Reading the interface of a minibinder for a DUF4160 protein

The starting design is a 74-residue minibinder that rests its strands against helices and loops of its target, a DUF4160 domain-containing protein from Cytophagia. All structures and binding outcomes here are computed, not measured.

Target sequence: MRFVQDIPHPHFRIGLYAWNGKYIVKIEAGPYEQTYKISEMDITDPESVPNRLDEPFLSRVAKRFQEMDQDWQEAGERYDYDS

Starting binder sequence: QPPFVINAKISEKMYERKKKLALKKGLEIKEIDGNPAYELSKEKRGDIVTRTYVSKDKNGKPYLRRVEYPASQQ

Structure prediction before any mutation:
């Protein structure tokens, strides 16, 4: 996997990578990560990939992180009997 | 820029467990909406700081809070 660039954001850590004919976007918040992959054949300009990370898209990403955290805590409590 | 905040509901049992861990670490205790919030961790990844707290909301319901912001804001 080749590192291409960081994509600046005020509170998400975002990296762009190239692997196996794809661009890979990794978005990190706390202990969670969301990964999005785009075939190089589906884009004409790799610099357009960061442009997909706009407010509508990242707003949804933020909502998914909130759901991930709630689900992960609930799962942990189901296995933490008498703790 | 406002920080990114994640809140997750937790059980009273988990609240007491995490509060004990936070107190054992001796990290800061702050006030959020009139209730004590016990810091569990502060981590930095690149320029992003993540702080985690355990607290109770205005209705006394326990929750875990994560706050993410750029290190330059602190």
């Amino acid at each position: 996997m080749r590192f291409v660039q960081d994509i600046p954001h005020p509170h998400f850590r975002i990296g762009l990578y190239a692997w196996n004919g794809k661009y890979i976007v990794k978005i990190e918040a706390g202990p969670y990560e969301q990964t999005y992959k785009i075939s190089e054949m589906d884009i004409t300009d790799p610099e357009s990939v960061p442009n997909r990370l706009d407010e509508p898209f990242l707003s949804r990403v933020a909502k998914r992180f909130q759901e991930m955290d709630q689900d992960w805590q609930e799962a942990g409590e189901r296995y933490d009997y008498d703790s | 820029q406002p920080p990114f905040v994640i809140n997750a509901k937790i059980s009273e049992k988990m609240y007491e467990r995490k509060k004990k861990l936070a107190l054992k670490k001796g990290l800061e205790i702050k006030e959020i909406d009139g209730n004590p919030a016990y810091e569990l961790s502060k981590e930095k990844r690149g320029d992003i700081v993540t702080r985690t707290y355990v607290s109770k909301d205005k209705n006394g319901k326990p929750y875990l809070r994560r706050v993410e912001y750029p290190a330059s804001q602190q």

The binder's first strand lays Phe4, Ile6 and Ala8 along the target's helical stretch from Ala62 to Gln70. Farther on, binder Ser11 and Met14 meet target Glu77, and binder Arg17 pairs with target Asp80. On the fifth strand, Arg66 forms a salt bridge with target Asp69, while Glu68 and Pro70 rest on target Ala29 and Pro10. This design is the first running best, and each mutant is made from the running best of the moment.

Q: Would the binder bind better or worse after Leu64→Met?

A: Neither; it is predicted to be similar. Leu64, on the fifth strand, lies against target Gln73, which methionine only grazes. Snug packing here seems to matter little.

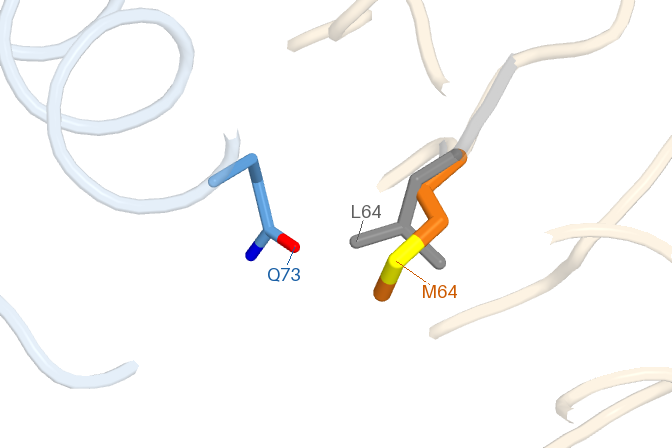
Leu64→Met beside target Gln73, with the old side chain gray, the new one orange and target residues blue. Dashes in these pictures mark polar contacts in a single prediction; the description keeps to bonds found in a majority of the models.

Q: Do Ser11→Leu, Arg45→Met, Glu68→Lys and Pro70→Ala together cost or gain us anything in binding?

A: They cost predicted binding. Beforehand, Ser11 hydrogen-bonds to target Glu77, Arg45 and Glu68 bond to the backbone of target Gly30, and Pro70 touches target Pro10. The mutant cannot be placed reliably on the target. Lost hydrogen bonds may contribute, but no single edit can be blamed.

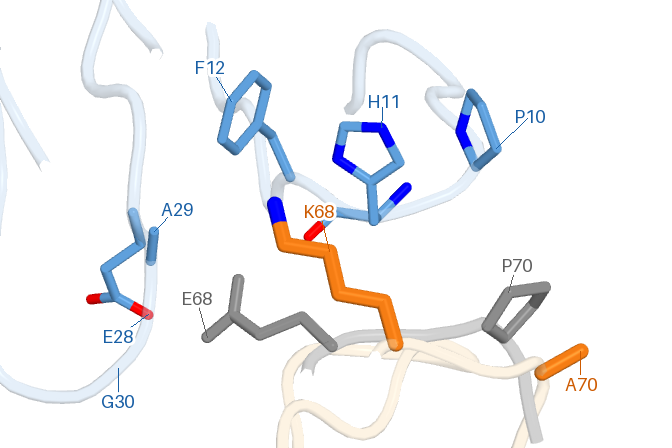
Glu68→Lys and Pro70→Ala, overlaid on the earlier pose, near target Pro10, His11, Ala29 and Gly30.

Q: Does Lys13→Thr weaken or strengthen the binder's grip?

A: Neither; the modelled grip is essentially unchanged. Lys13, in the first helix, merely brushes target Asp82, and threonine makes no lasting contact, so there is apparently little to lose.

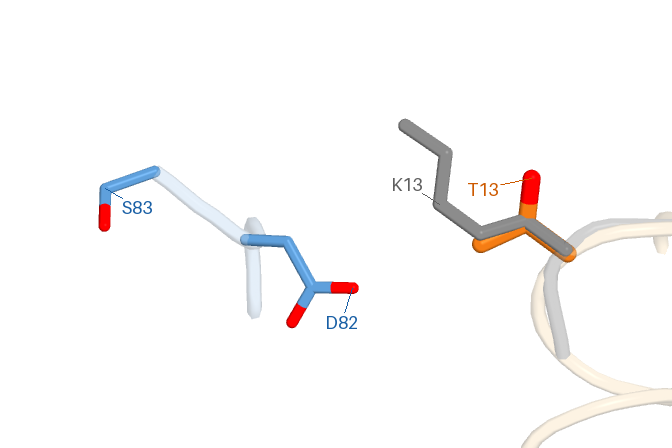
Lys13→Thr near target Asp82 and Ser83.

Q: Would the mutant with Arg17→Leu, Arg45→Asn, Arg66→Glu and Glu68→Ala be a stronger or a weaker candidate?

A: Weaker, the prediction suggests. The edits remove the arginines that pair with target Asp80 and Asp69, and replace both side chains that bond to target Gly30. No dependable binding arrangement emerges. Glutamate at 66 could repel target Asp69, though its effect is not isolated.

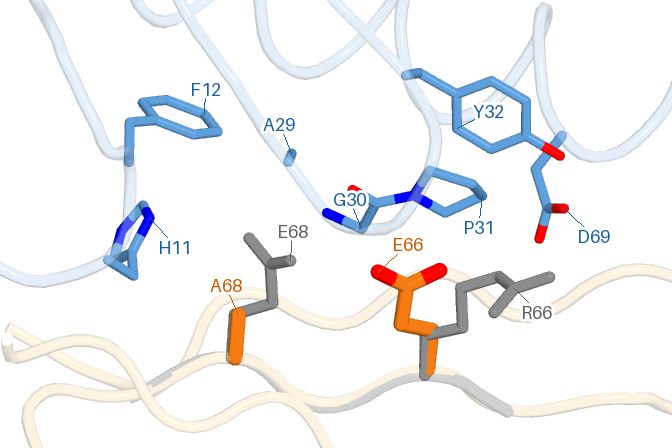
Arg66→Glu and Glu68→Ala, overlaid on the earlier pose, near target Ala29, Gly30, Pro31 and Asp69.

Q: Is Lys9→Tyr neutral as far as binding goes?

A: No, it is predicted to be detrimental. Lys9, on the first strand, makes a backbone hydrogen bond to target Gln70, and the mutant's placement is uncertain. Tyrosine offers the same backbone groups, so that contact does not explain the loss.

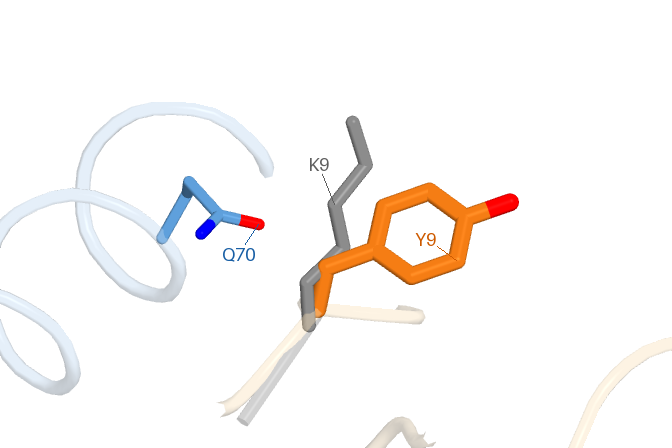
Lys9→Tyr beside target Gln70.

Q: Would the binder bind better or worse after Ile6→Val?

A: Neither; similar binding is expected. Valine is one carbon smaller but still sits against target Gln66 and Asp69. Both side chains branch near the backbone and suit a strand, which probably eases the swap.

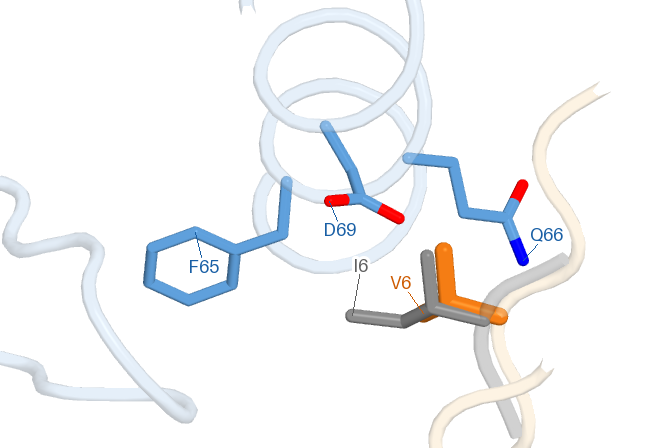
Ile6→Val near target Phe65, Gln66 and Asp69.

Q: Does Lys9→Pro cost or gain us anything in binding?

A: Binding is predicted to suffer. Where lysine makes its backbone bond to target Gln70, proline leaves the complex ill defined. Proline lacks an amide hydrogen and may distort the strand, but tyrosine also does worse here, so lysine itself may supply something the contacts miss.

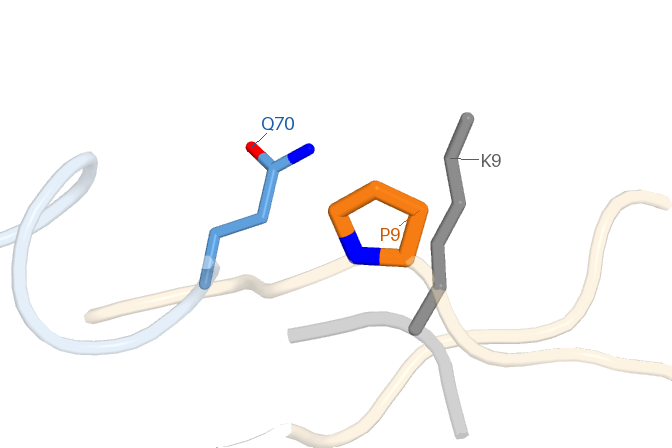
Lys9→Pro beside target Gln70.

Q: Does Met14→Ile weaken or strengthen the grip?

A: Neither; the computed grip holds. Either side chain reaches from the first helix to lean on target Glu77. Binder Lys13 also gains a salt bridge to target Asp80, with no evident benefit.

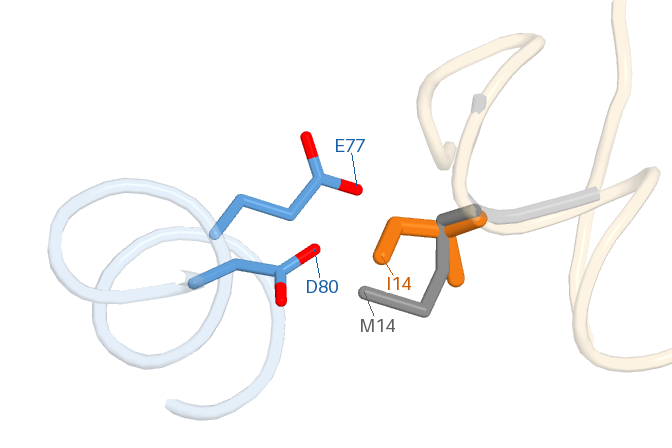
Met14→Ile near target Glu77 and Asp80.

Q: Would the Ala8→Ser mutant be a stronger or a weaker candidate?

A: Stronger, by prediction, and it becomes the running best. Ala8, on the first strand, nestles against target Asp69 and Gln70. Serine keeps that fit and adds hydrogen bonds to target Gln66, Asp69 and the backbone of Gln70, while binder Ile6 gains contact with target Phe65. A small hydroxyl-bearing side chain probably satisfies this polar patch as a methyl group cannot.

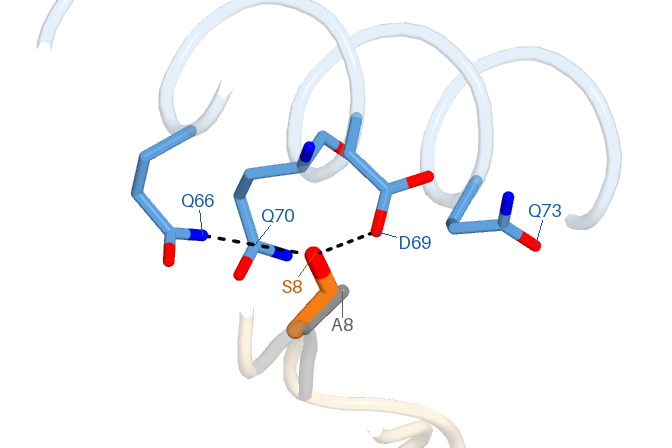
Ala8→Ser among target Gln66, Asp69, Gln70 and Gln73.

Q: Is Arg45→Lys neutral for binding?

A: Yes, it is predicted to be neutral. On the third strand, lysine preserves arginine's hydrogen bond to the backbone of target Gly30 and adds a salt bridge to target Glu28. The cost of shedding water may offset that pairing, and the edit is not kept.

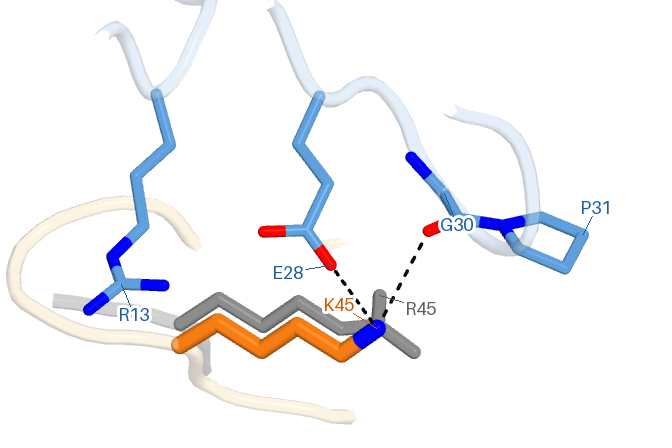
Arg45→Lys near target Arg13, Glu28, Gly30 and Pro31.

Q: Would the binder bind better or worse after Arg17→Lys?

A: Neither; the two are computed to be alike. In the running best, Arg17 on the first helix forms salt bridges with target Asp80 and Asp82. Lysine rests on target Ser83 instead, so those particular bridges appear dispensable.

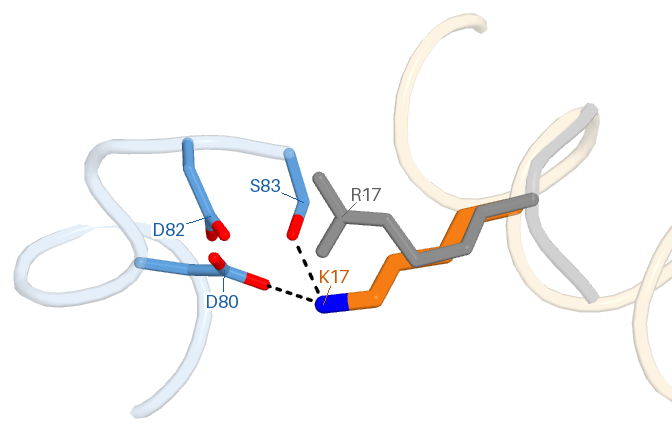
Arg17→Lys near target Asp80, Asp82 and Ser83.

Q: Does Arg17→Tyr cost or gain us anything in binding?

A: It costs modelled binding. Tyrosine gives up the salt bridges and finds no stable partner, while binder Asn7 and Ser8 lose hydrogen bonds to target Gln66. Since lysine is tolerated, positive charge near the target's acidic tail may matter more than any one pairing.

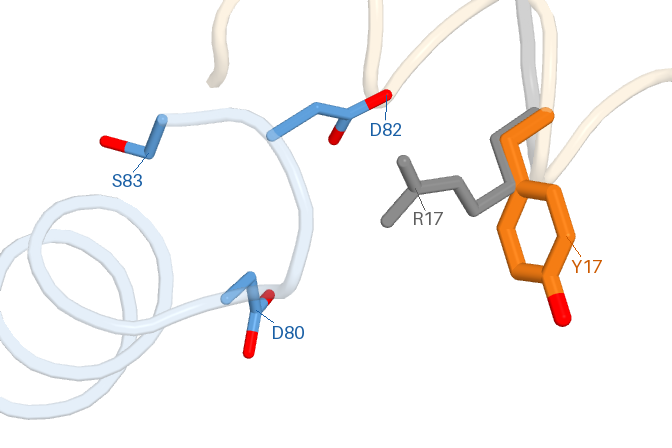
Arg17→Tyr near target Asp80, Asp82 and Ser83.

Q: Does Asn35→Gln weaken or strengthen the grip?

A: Neither; the predicted grip is much the same. This third-strand position has no persistent target contact with either amide side chain.

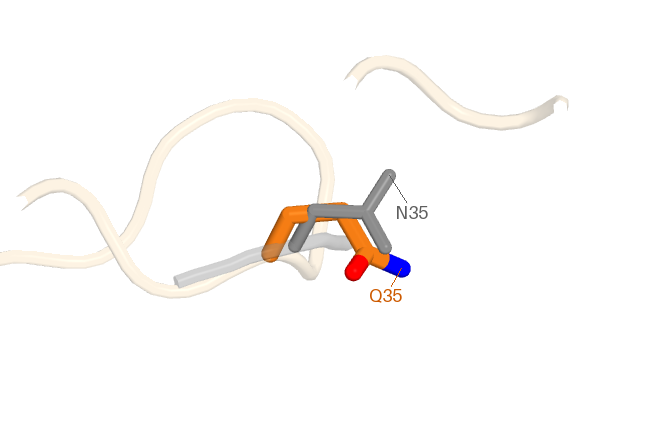
Asn35→Gln, with no target residue close enough to draw.

Q: Would the Ser11→Lys mutant be a stronger or a weaker candidate?

A: Far weaker, according to the prediction. From a binder loop, Ser11 hydrogen-bonds to target Glu77 through both backbone and side chain. With lysine, no trustworthy placement is found. Although opposite charges attract, a long side chain probably cannot reproduce serine's close geometry.

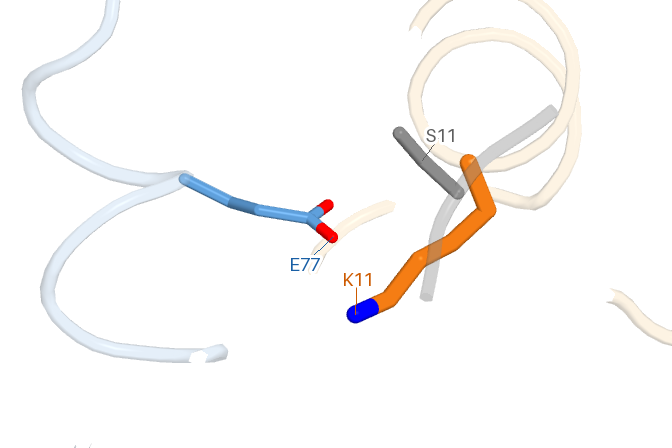
Ser11→Lys, overlaid on the earlier pose, beside target Glu77.

Q: Is Glu68→His neutral as far as binding goes?

A: No, it is predicted to be highly beneficial, and it joins Ser8 in the running best. Histidine stays against target Ala29, although both it and binder Arg45 now lack hydrogen bonds to target Gly30. Binder Ile10 gains contact with target Gln73, and Ile48 with target Pro10, while Arg45 sits near the like-charged target Arg13. A largely uncharged ring may suit this spot better than a carboxylate, given the nearby target Glu28.

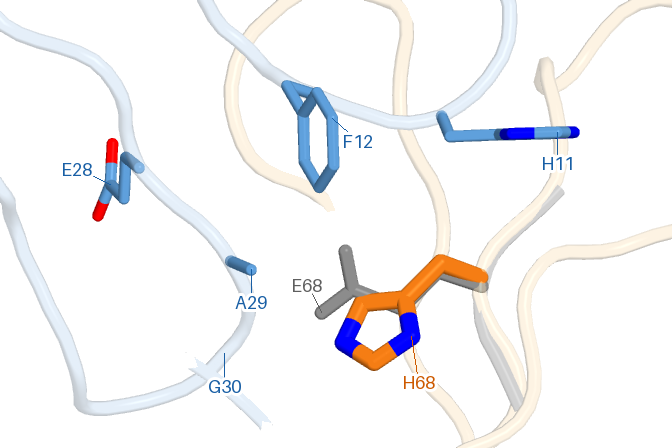
Glu68→His near target His11, Phe12, Glu28, Ala29 and Gly30.

Q: Would the binder bind better or worse after Gln1→Ser, Ile29→Val, Ser55→Gly and His68→Phe?

A: Better, as computed, and all four edits enter the running best. Phe68 keeps the contact with target Ala29 and adds target His11. Ser1 skims target Pro10 and His11, where glutamine has no regular contact. Binder positions 29 and 55 remain outside the interface, and binder Thr50 loses touch with target Gly30. Wider aromatic packing is a plausible cause, but the phenylalanine is not tested alone.

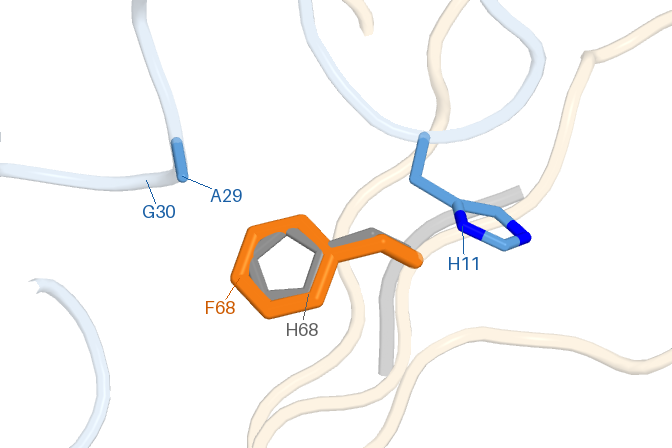
His68→Phe near target His11, Ala29 and Gly30.

Q: Do Pro2→Ser, Ile10→Arg, Arg66→His and Pro70→Lys together cost or gain us anything in binding?

A: They cost a great deal of predicted binding. Ser2 retains a backbone bond to target His11, and Lys70 still meets target Pro10. Arg10 stays on target Gln73, adding a hydrogen bond to it and a salt bridge to target Glu77. His66 keeps target Pro31 but loses the salt bridge to target Asp69. Elsewhere, binder Ser8 loses its bonds to target Gln66 and Gln70, and Ile48 leaves target Phe12, while Val5 and Phe68 gain contacts with target Gln66 and Gly30. Disruption around target Asp69 may outweigh the gains, though the edits cannot be judged separately.

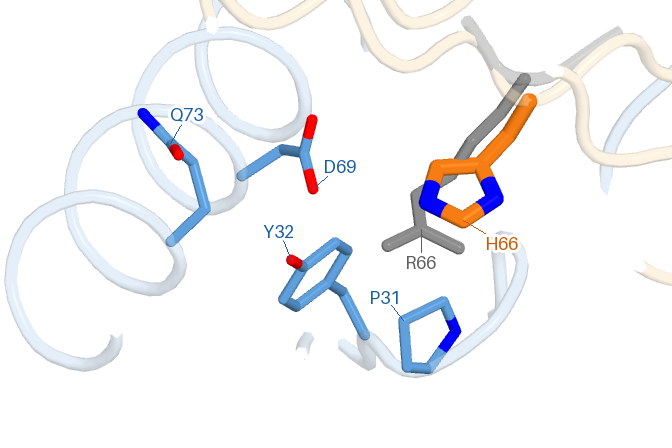
Arg66→His near target Pro31, Tyr32, Asp69 and Gln73.

The best design overall carries Gln1→Ser, Ala8→Ser, Ile29→Val, Ser55→Gly and Glu68→Phe. It is predicted to bind far better than the start, and its interface is modelled with confidence.

Final binder sequence: SPPFVINSKISEKMYERKKKLALKKGLEVKEIDGNPAYELSKEKRGDIVTRTYVGKDKNGKPYLRRVFYPASQQ

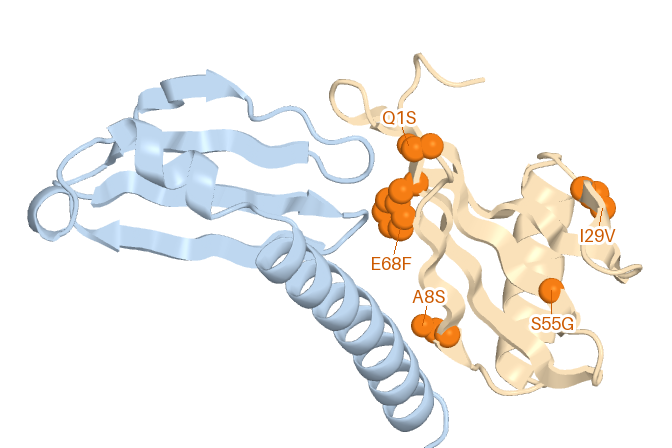
The whole final complex, with the target pale blue, the binder pale orange and side chains that differ from the start as orange spheres.

For this target, the predictions favor small hydrogen-bonding side chains along its polar helical face: serine at binder position 8 for target Gln66, Asp69 and Gln70, and serine at 11 for target Glu77. At binder position 68 they favor a ring, histidine or phenylalanine, over glutamate against target Ala29. Binder Phe4, Ile48 and Pro70 cover the target's Pro10 to Phe12 loop, while binder positions 6, 14 and 64 accept the similar hydrophobic residues tried.

The predictions also favor keeping the binder's Lys9, a positive residue at 17 and probably Arg66 opposite target Asp69, although Arg66 changes only alongside other edits. They argue against tyrosine or proline at 9, lysine at 11 and tyrosine at 17, and against counting on an extra salt bridge alone to improve a design.